Client: A lysine on a helix of Bacillota adenosylcobinamide kinase stands out at this site, a charge beside a patch of hydrophobic side chains.

The target is: MILIIGGFAQGKLHYVKQSYVRCEDGRKVAVLDGTLELPAETGALQVIVNHLHHSIREQLRQGTAPEAMIEHFCKEHPDCILICDEIGNGIVPMEAEERIYRERTGRILEQLAAQADEVVRVVCGIGQKIK

The starting minibinder is: SEEEKEKKELAKKLKEAKKELRKLAEKFLKENKDNLKFLVFDLQEFLTEKVKKLFPNVKIKSSASEFLSPGDGSYSIVITWKINGQKMELSFSN

Predicted structure:
Amino acid sequence: MILIIGGFAQGKLHYVKQSYVRCEDGRKVAVLDGTLELPAETGALQVIVNHLHHSIREQLRQGTAPEAMIEHFCKEHPDCILICDEIGNGIVPMEAEERIYRERTGRILEQLAAQADEVVRVVCGIGQKIK
Amino acid sequence: SEEEKEKKELAKKLKEAKKELRKLAEKFLKENKDNLKFLVFDLQEFLTEKVKKLFPNVKIKSSASEFLSPGDGSYSIVITWKINGQKMELSFSN
Repeated sequence: MILIIGGFAQGKLHYVKQSYVRCEDGRKVAVLDGTLELPAETGALQVIVNHLHHSIREQLRQGTAPEAMIEHFCKEHPDCILICDEIGNGIVPMEAEERIYRERTGRILEQLAAQADEVVRVVCGIGQKIK
Repeated sequence: SEEEKEKKELAKKLKEAKKELRKLAEKFLKENKDNLKFLVFDLQEFLTEKVKKLFPNVKIKSSASEFLSPGDGSYSIVITWKINGQKMELSFSN
């Protein structure tokens, strides 16, 4: 899979659209926004997960394991593109729930980066390949 | 019950919202007819912003798929939203 990271509003989806999606091949493309649930019978050849960190937050609030959900998804879609905000720059949150979210998201991104074929950090719409 | 009443009101609002969103989508597609590449990305984002305004403070998840045939310029787009556990879907093709 390909991992796309960067701060809030850095143009990550736009970067993916321009760099990895090629309509010349007649591909089916699916974009999942804040969810890992693919609609039945999409038949998508290219799956893009936008706002992965929203899915992580939701799982944590429900008391379920985001790591297991993401691992299962990547096994089913080994060529997927995962787009996630970098969480953890700036002021440390006072609330325990926000600290847990920040720490768990960072740990998940480390694990995903180790598995990924490519890791790109997007800053102001510019991709930096870091793996 | 109050829960059943709330579900019926949400379903009614979703039905009305779907009509408005279809009109907005048709206008968007007409205005972008000369640039069909990656329509699903732009249309999903545009329409989802409208959905968020119609249903503030509600969890909204979306998924969309596109097939674009470069040889004849045809397309097929399906966008689905999940709003507070209820589904709304729009589909488009030429």

Consultant: That lysine is target K17, and its neighbours include L13, V21 and V31. Every structure and effect discussed here comes from a computed prediction of the interface, and none is measured.

Client: How does F38Y/T48S/E66Y compare with the start in predicted affinity? Binder F38 rests on target K17 and V21, T48 has no lasting contact, and E66 grazes target V29.

Consultant: It outperforms the start and becomes the incumbent, the base for further mutants. The pose shifts, Y66 forms a backbone hydrogen bond with target V29, and Y38 only skims target V21. Strand pairing may explain the gain, though no substitution is isolated.

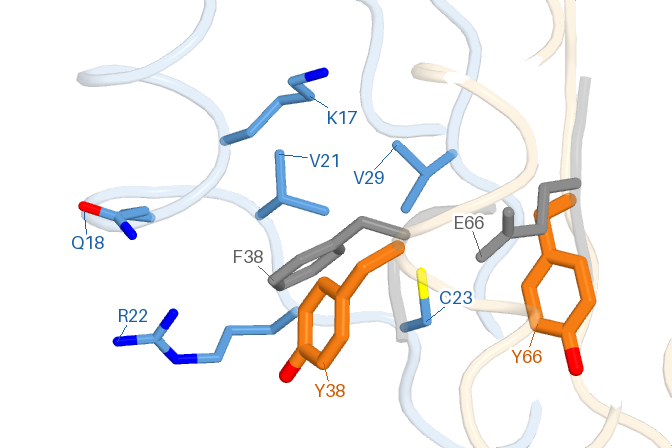
F38Y/E66Y near target K17, V21 and V29, with old side chains gray, new ones orange and target residues blue. These views use one predicted model apiece and draw its polar contacts as dashes; the discussion ignores those that don't recur across predictions.

Client: Is binding predicted to improve with S63M/Y66L? In the binder's first strand, S63 brushes target V31, L32 and P39, while Y66 pairs with target V29.

Consultant: Yes, and this becomes the incumbent. M63 lies against target L32, L66 keeps the backbone bond, and binder F41 gains target L13, K17 and V21. Better hydrophobic packing plausibly helps, through either substitution or both.

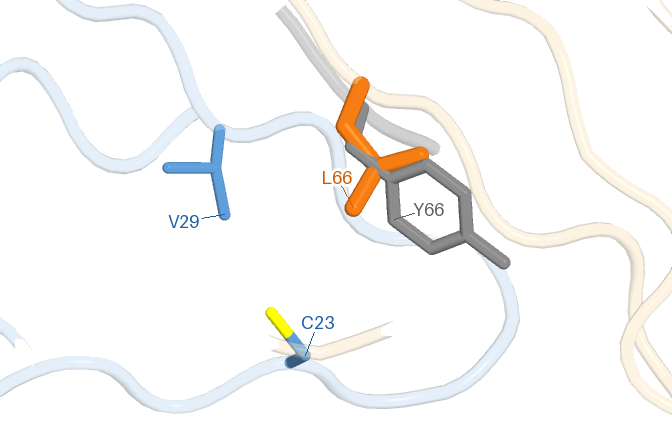
Y66L beside target C23 and V29.

Client: What verdict would you give F41M/S65A? F41, on the binder's second helix, nestles among target L13, K17, V21, V29, V31 and I48; binder S65 meets target A30.

Consultant: Unfavourable; predicted binding goes down. M41 misses target L13 and V29, and A65 makes only glancing contacts. A slender methionine probably covers this patch less well than an aromatic ring, though S65A may contribute.

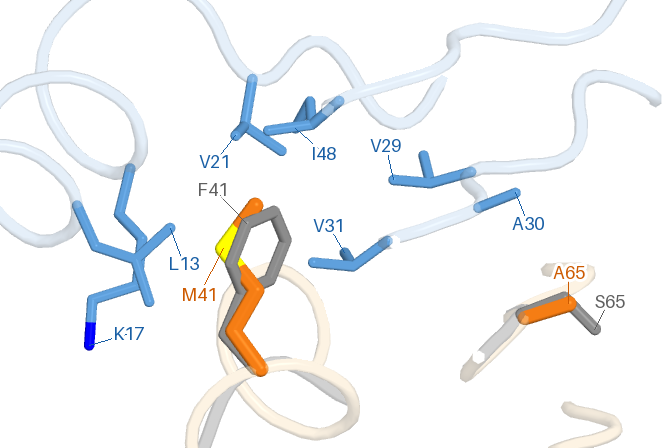
F41M/S65A among target L13, K17, V21, A30 and V31.

Client: How does S62V/S69E compare with the incumbent? Binder S62 shares a backbone hydrogen bond with target D33, and loop residue S69 has no regular target partner.

Consultant: It comes out ahead in predicted affinity and takes over as incumbent. V62 keeps the bond and also packs against target D33, E69 stays free, and binder E45 reaches target L13. Valine's preference for strands may steady the pairing, but the substitutions are not separated.

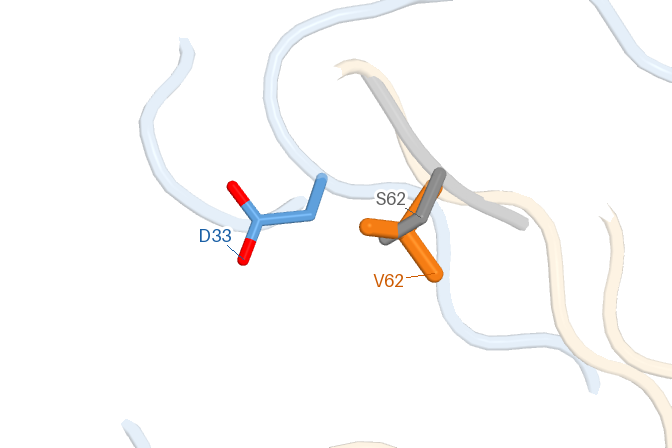
S62V beside target D33.

Client: Does K37E/L68E/K87E improve modelled binding? Binder loop residue K37 grazes target V21 and C23, strand residue L68 grazes that cysteine too, and K87 makes no stable contact.

Consultant: No, it is far worse. The binder docks differently, with E37 and E68 both forming salt bridges to target K17. Those attractive pairs may come at the cost of a better overall fit.

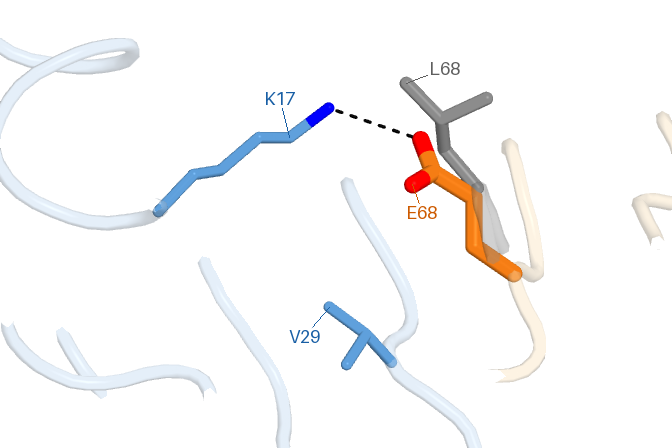
L68E near target K17 and V29, with the old binder laid onto the new pose.

Client: What is your verdict on L68E/T80I? Binder L68 lightly touches target C23, while T80, in the second strand, holds nothing on the target.

Consultant: Unfavourable; computed binding drops sharply. Neither new residue engages the target, and the shifted pose loses contacts including the salt bridge from binder K61 to target E58. The damage seems indirect.

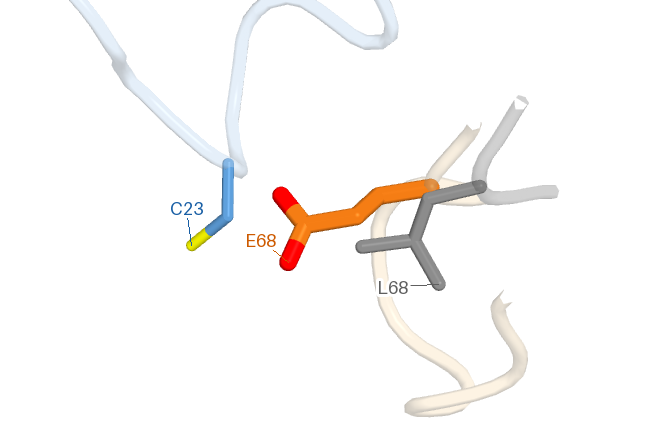
L68E beside target C23.

Client: How does L36K/L68E measure up? Binder loop residue L36 lacks a steady contact, and L68 just reaches target C23.

Consultant: It falls far short of the incumbent in predicted affinity. No reliable placement emerges, so contacts cannot explain the loss, although L68E is again a suspect.

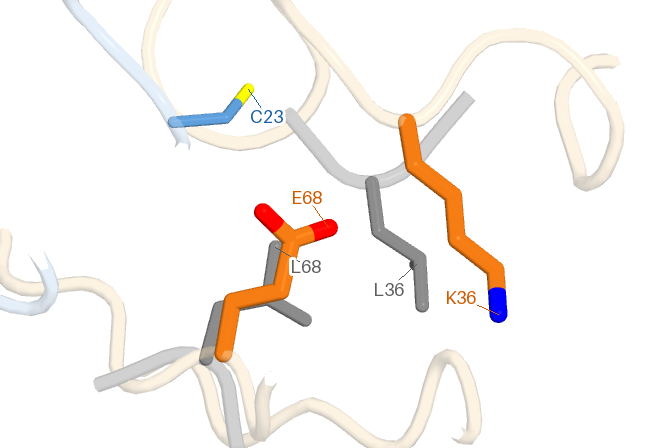
L36K/L68E with target C23.

Client: Is L36K/K37E/V62K expected to bind better? Binder L36 is unengaged, K37 skims target V21 and C23, and V62 pairs with and leans on target D33.

Consultant: No, much worse. In a shifted pose, binder E37 hydrogen-bonds to target H14 and K17, but K62 lets go of target D33 and F41 loses target V31 and I48. Disturbing both strand and patch probably outweighs the new bonds.

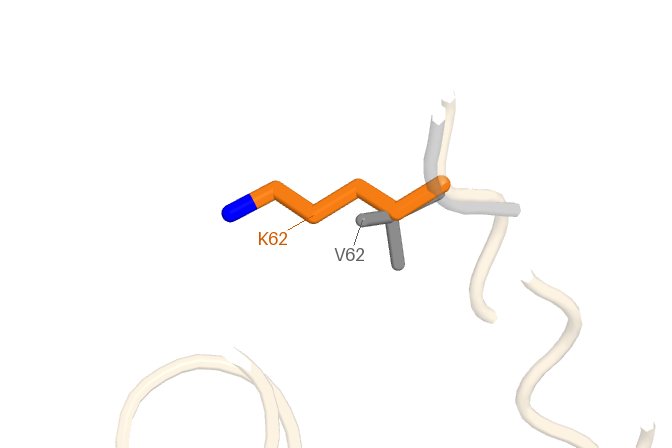
V62K with the old binder laid onto the new pose and no target residue near enough to draw.

Client: How would you judge L68E/W81L? Binder L68 brushes target C23, and second-strand W81 has no persistent target contact.

Consultant: Unfavourable; modelled binding falls steeply. The binder adopts another pose, where E68 bridges to target K17 and pairs its backbone with target V29. Glutamate may favour a competing strand alignment, and removing tryptophan could also disturb the binder's fold.

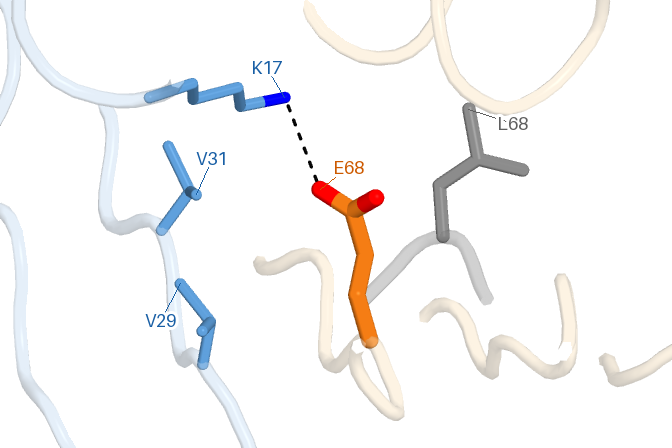
L68E near target K17, V29 and V31, with the old binder laid onto the new pose.

Client: Where does K37D/Y38F/V62K stand against the incumbent? Binder K37 grazes target V21 and C23, Y38 rests on target K17, and V62 holds target D33.

Consultant: Far behind in predicted affinity. D37 meets target C23, F38 retains target K17, and K62 forms a salt bridge with target D33. However, the pose shifts, the backbone bond at 62 disappears, and binder M63 leaves target L32. Charge pairing appears a poor replacement for strand pairing.

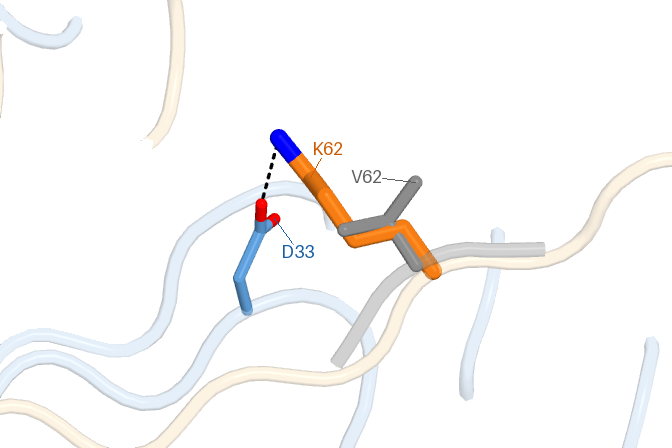
V62K beside target D33, with the old binder laid onto the new pose.

Client: Does Y38D/K61E/V62S raise predicted affinity? Binder Y38 contacts target K17, K61 lies on target T35 and bridges to target E58, and V62 pairs with target D33.

Consultant: No, it lowers it. D38 hardly reaches target K17, S62 keeps the backbone bond without the packing, and E61 loses the bridge and sits near target E37. Repulsion between those glutamates and thinner packing could both contribute.

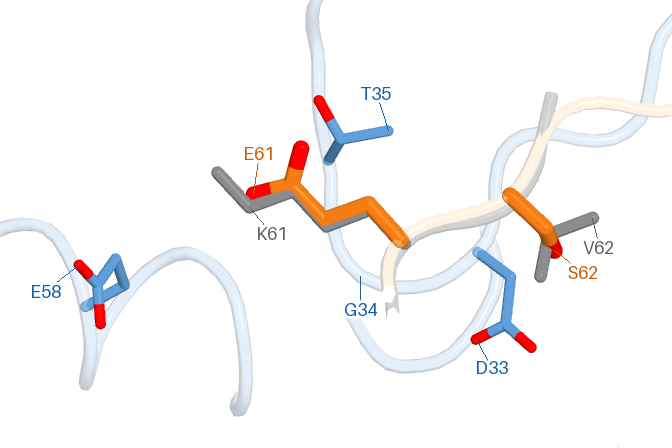
K61E/V62S near target D33, T35 and E58.

Client: What verdict does R22K/V62K get? Binder R22, in the first helix, has no settled target contact; V62 bonds to and packs against target D33.

Consultant: Unfavourable; expected binding drops greatly, and there is no trustworthy pose to inspect. Since R22K is conservative, V62K seems the likelier cause.

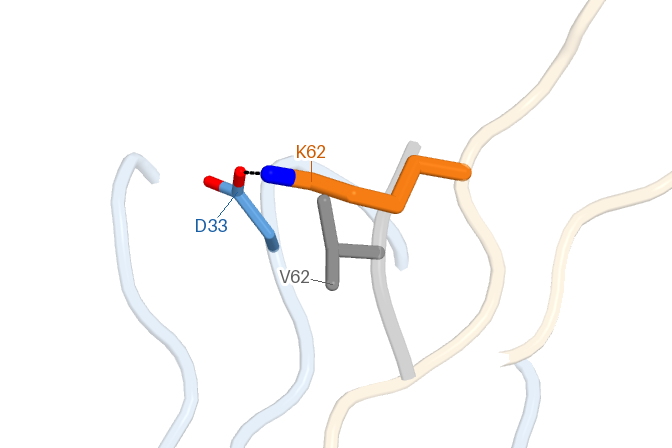
V62K beside target D33.

Client: How does R22K/K61I compare? Binder R22 is unengaged, whereas K61 touches target T35 and pairs its charge with target E58.

Consultant: It trails the incumbent by a wide margin in computed affinity. I61 still rests on target T35 but cannot form the salt bridge. That suggests the charge matters, although R22K is never examined alone.

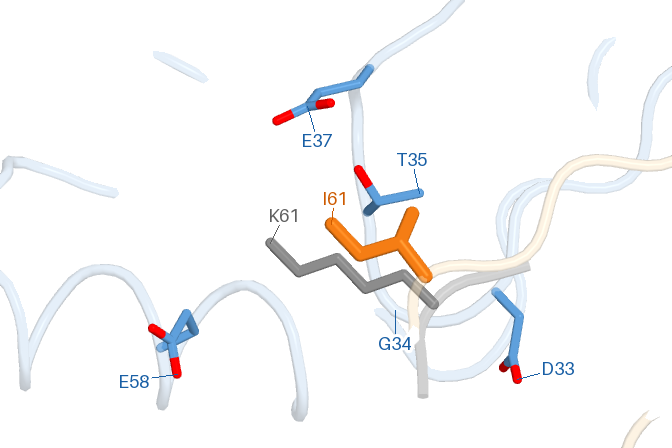
K61I near target T35, E37 and E58.

Client: Is predicted binding stronger with I60S/L68E? Binder I60, just before the first strand, skims target D33, and L68 skims target C23.

Consultant: No, far weaker. S60 has no firm contact, and in a different pose E68 again joins target K17 and V29. L68E accompanies a large loss with every set of partners, so leucine may help maintain the binder's docking arrangement despite its faint contact.

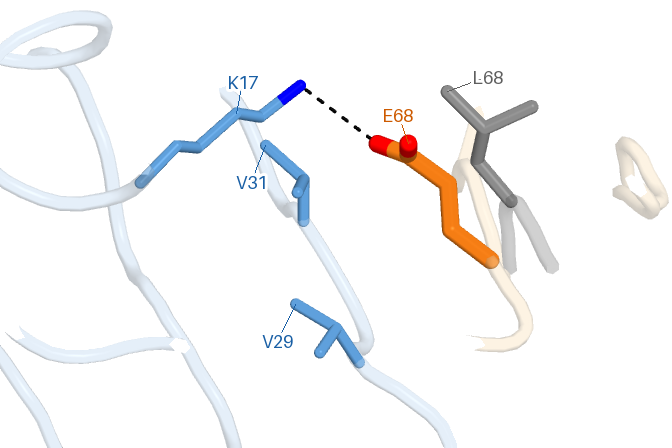
L68E near target K17, V29 and V31, with the old binder laid onto the new pose.

Client: How would you rate F41D/S65E/F67Y? Binder F41 covers the hydrophobic patch, S65 meets target K28 and A30, and F67 lies along target G26, R27 and K28.

Consultant: Unfavourable; predicted binding plunges, and the binder's placement is uncertain. Burying aspartate among hydrophobic side chains should be costly, but the other substitutions may share the blame.

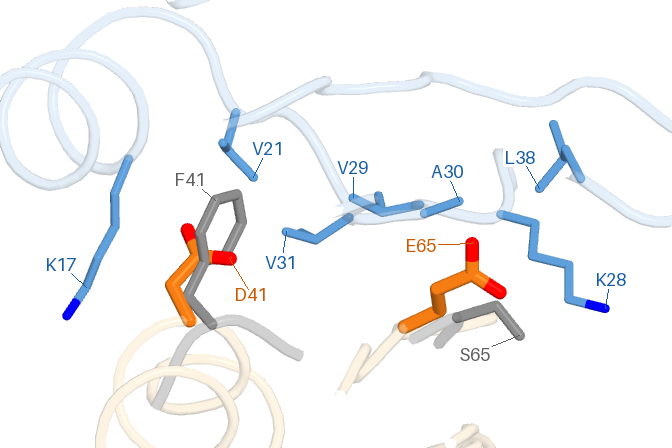
F41D/S65E near target V21, K28, A30 and V31, with the mutant laid onto the earlier pose.

Client: How does A64P/L66M/P70R fare against the incumbent? Binder A64 and L66 make backbone bonds with target V31 and V29 respectively, and loop residue P70 sits against target G26.

Consultant: Its modelled affinity is far lower, with no dependable pose. Proline lacks a backbone amide hydrogen and fits strands poorly, so A64P is a plausible, though unisolated, cause.

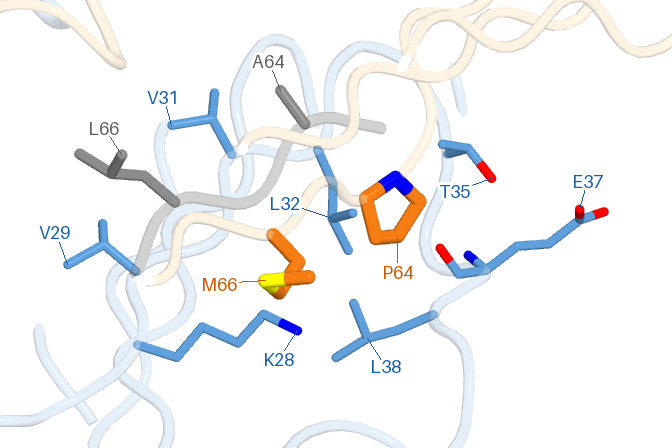
A64P/L66M near target V29, V31 and L32, with the mutant laid onto the earlier pose.

Client: Does E45Q/K61Y improve computed binding? Binder E45, on the second helix, touches target L13, and K61 engages target T35 and E58.

Consultant: No, it is much worse. Q45 loses its contact, while Y61 packs against and hydrogen-bonds to target R61 in a shifted pose. That apparently cannot offset losing the salt bridges from binder K61 and K82 to target E58 and E37.

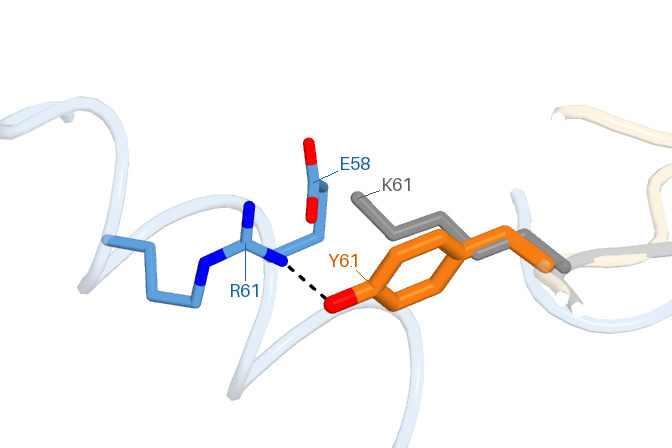
K61Y near target E58 and R61, with the old binder laid onto the new pose.

Client: What is the verdict on F41W/A64Q? Binder F41 contacts target L13, K17, V21, V31 and I48, and A64 pairs with target V31.

Consultant: Unfavourable; predicted binding falls heavily. Without a credible pose, contacts offer no explanation, but either larger side chain might crowd the interface.

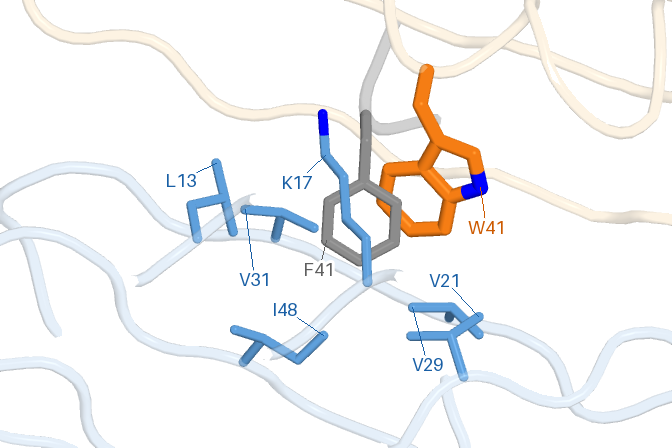
F41W among target L13, K17, V21, V29, V31 and I48.

Client: Which design is best overall?

Consultant: The incumbent established by S62V/S69E, which is predicted to bind far better than the start. Altogether it carries F38Y/T48S/S62V/S63M/E66L/S69E.

Its sequence is: SEEEKEKKELAKKLKEAKKELRKLAEKFLKENKDNLKYLVFDLQEFLSEKVKKLFPNVKIKVMASLFLEPGDGSYSIVITWKINGQKMELSFSN

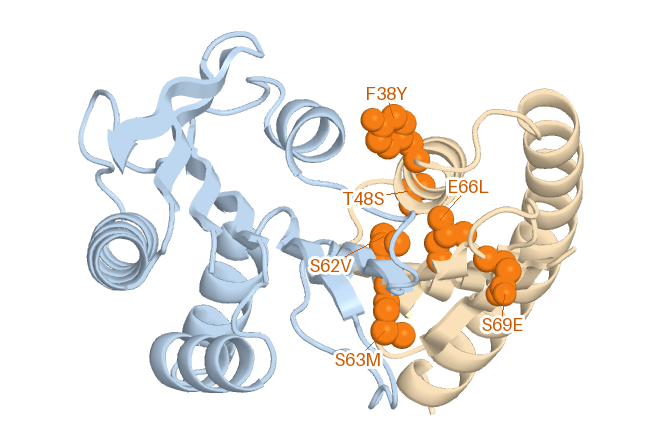
The final complex, with the target pale blue, the binder pale orange and side chains that differ from the start as orange spheres.

Client: What does this target want from a binder?

Consultant: The predictions favour a strand that pairs with the target's backbone, through binder V62, A64 and L66 against target D33, V31 and V29. Nonpolar side chains suit this stretch, with a small one at 64, M63 over target L32, and F67 along target G26 to K28. From the neighbouring helix, binder V40 and a phenylalanine at 41 cover the hydrophobic patch, while Y38 packs against target K17 and D42 complements its charge. Lysines at binder 61 and 82 meet target E58 and E37.

The predictions disfavour mutants with glutamate at 68, lysine at 62, proline or glutamine at 64, or a replacement for F41 or K61, though each appears only alongside other substitutions. Above all, they favour keeping the strand aligned and the patch covered over gaining a salt bridge in a displaced pose.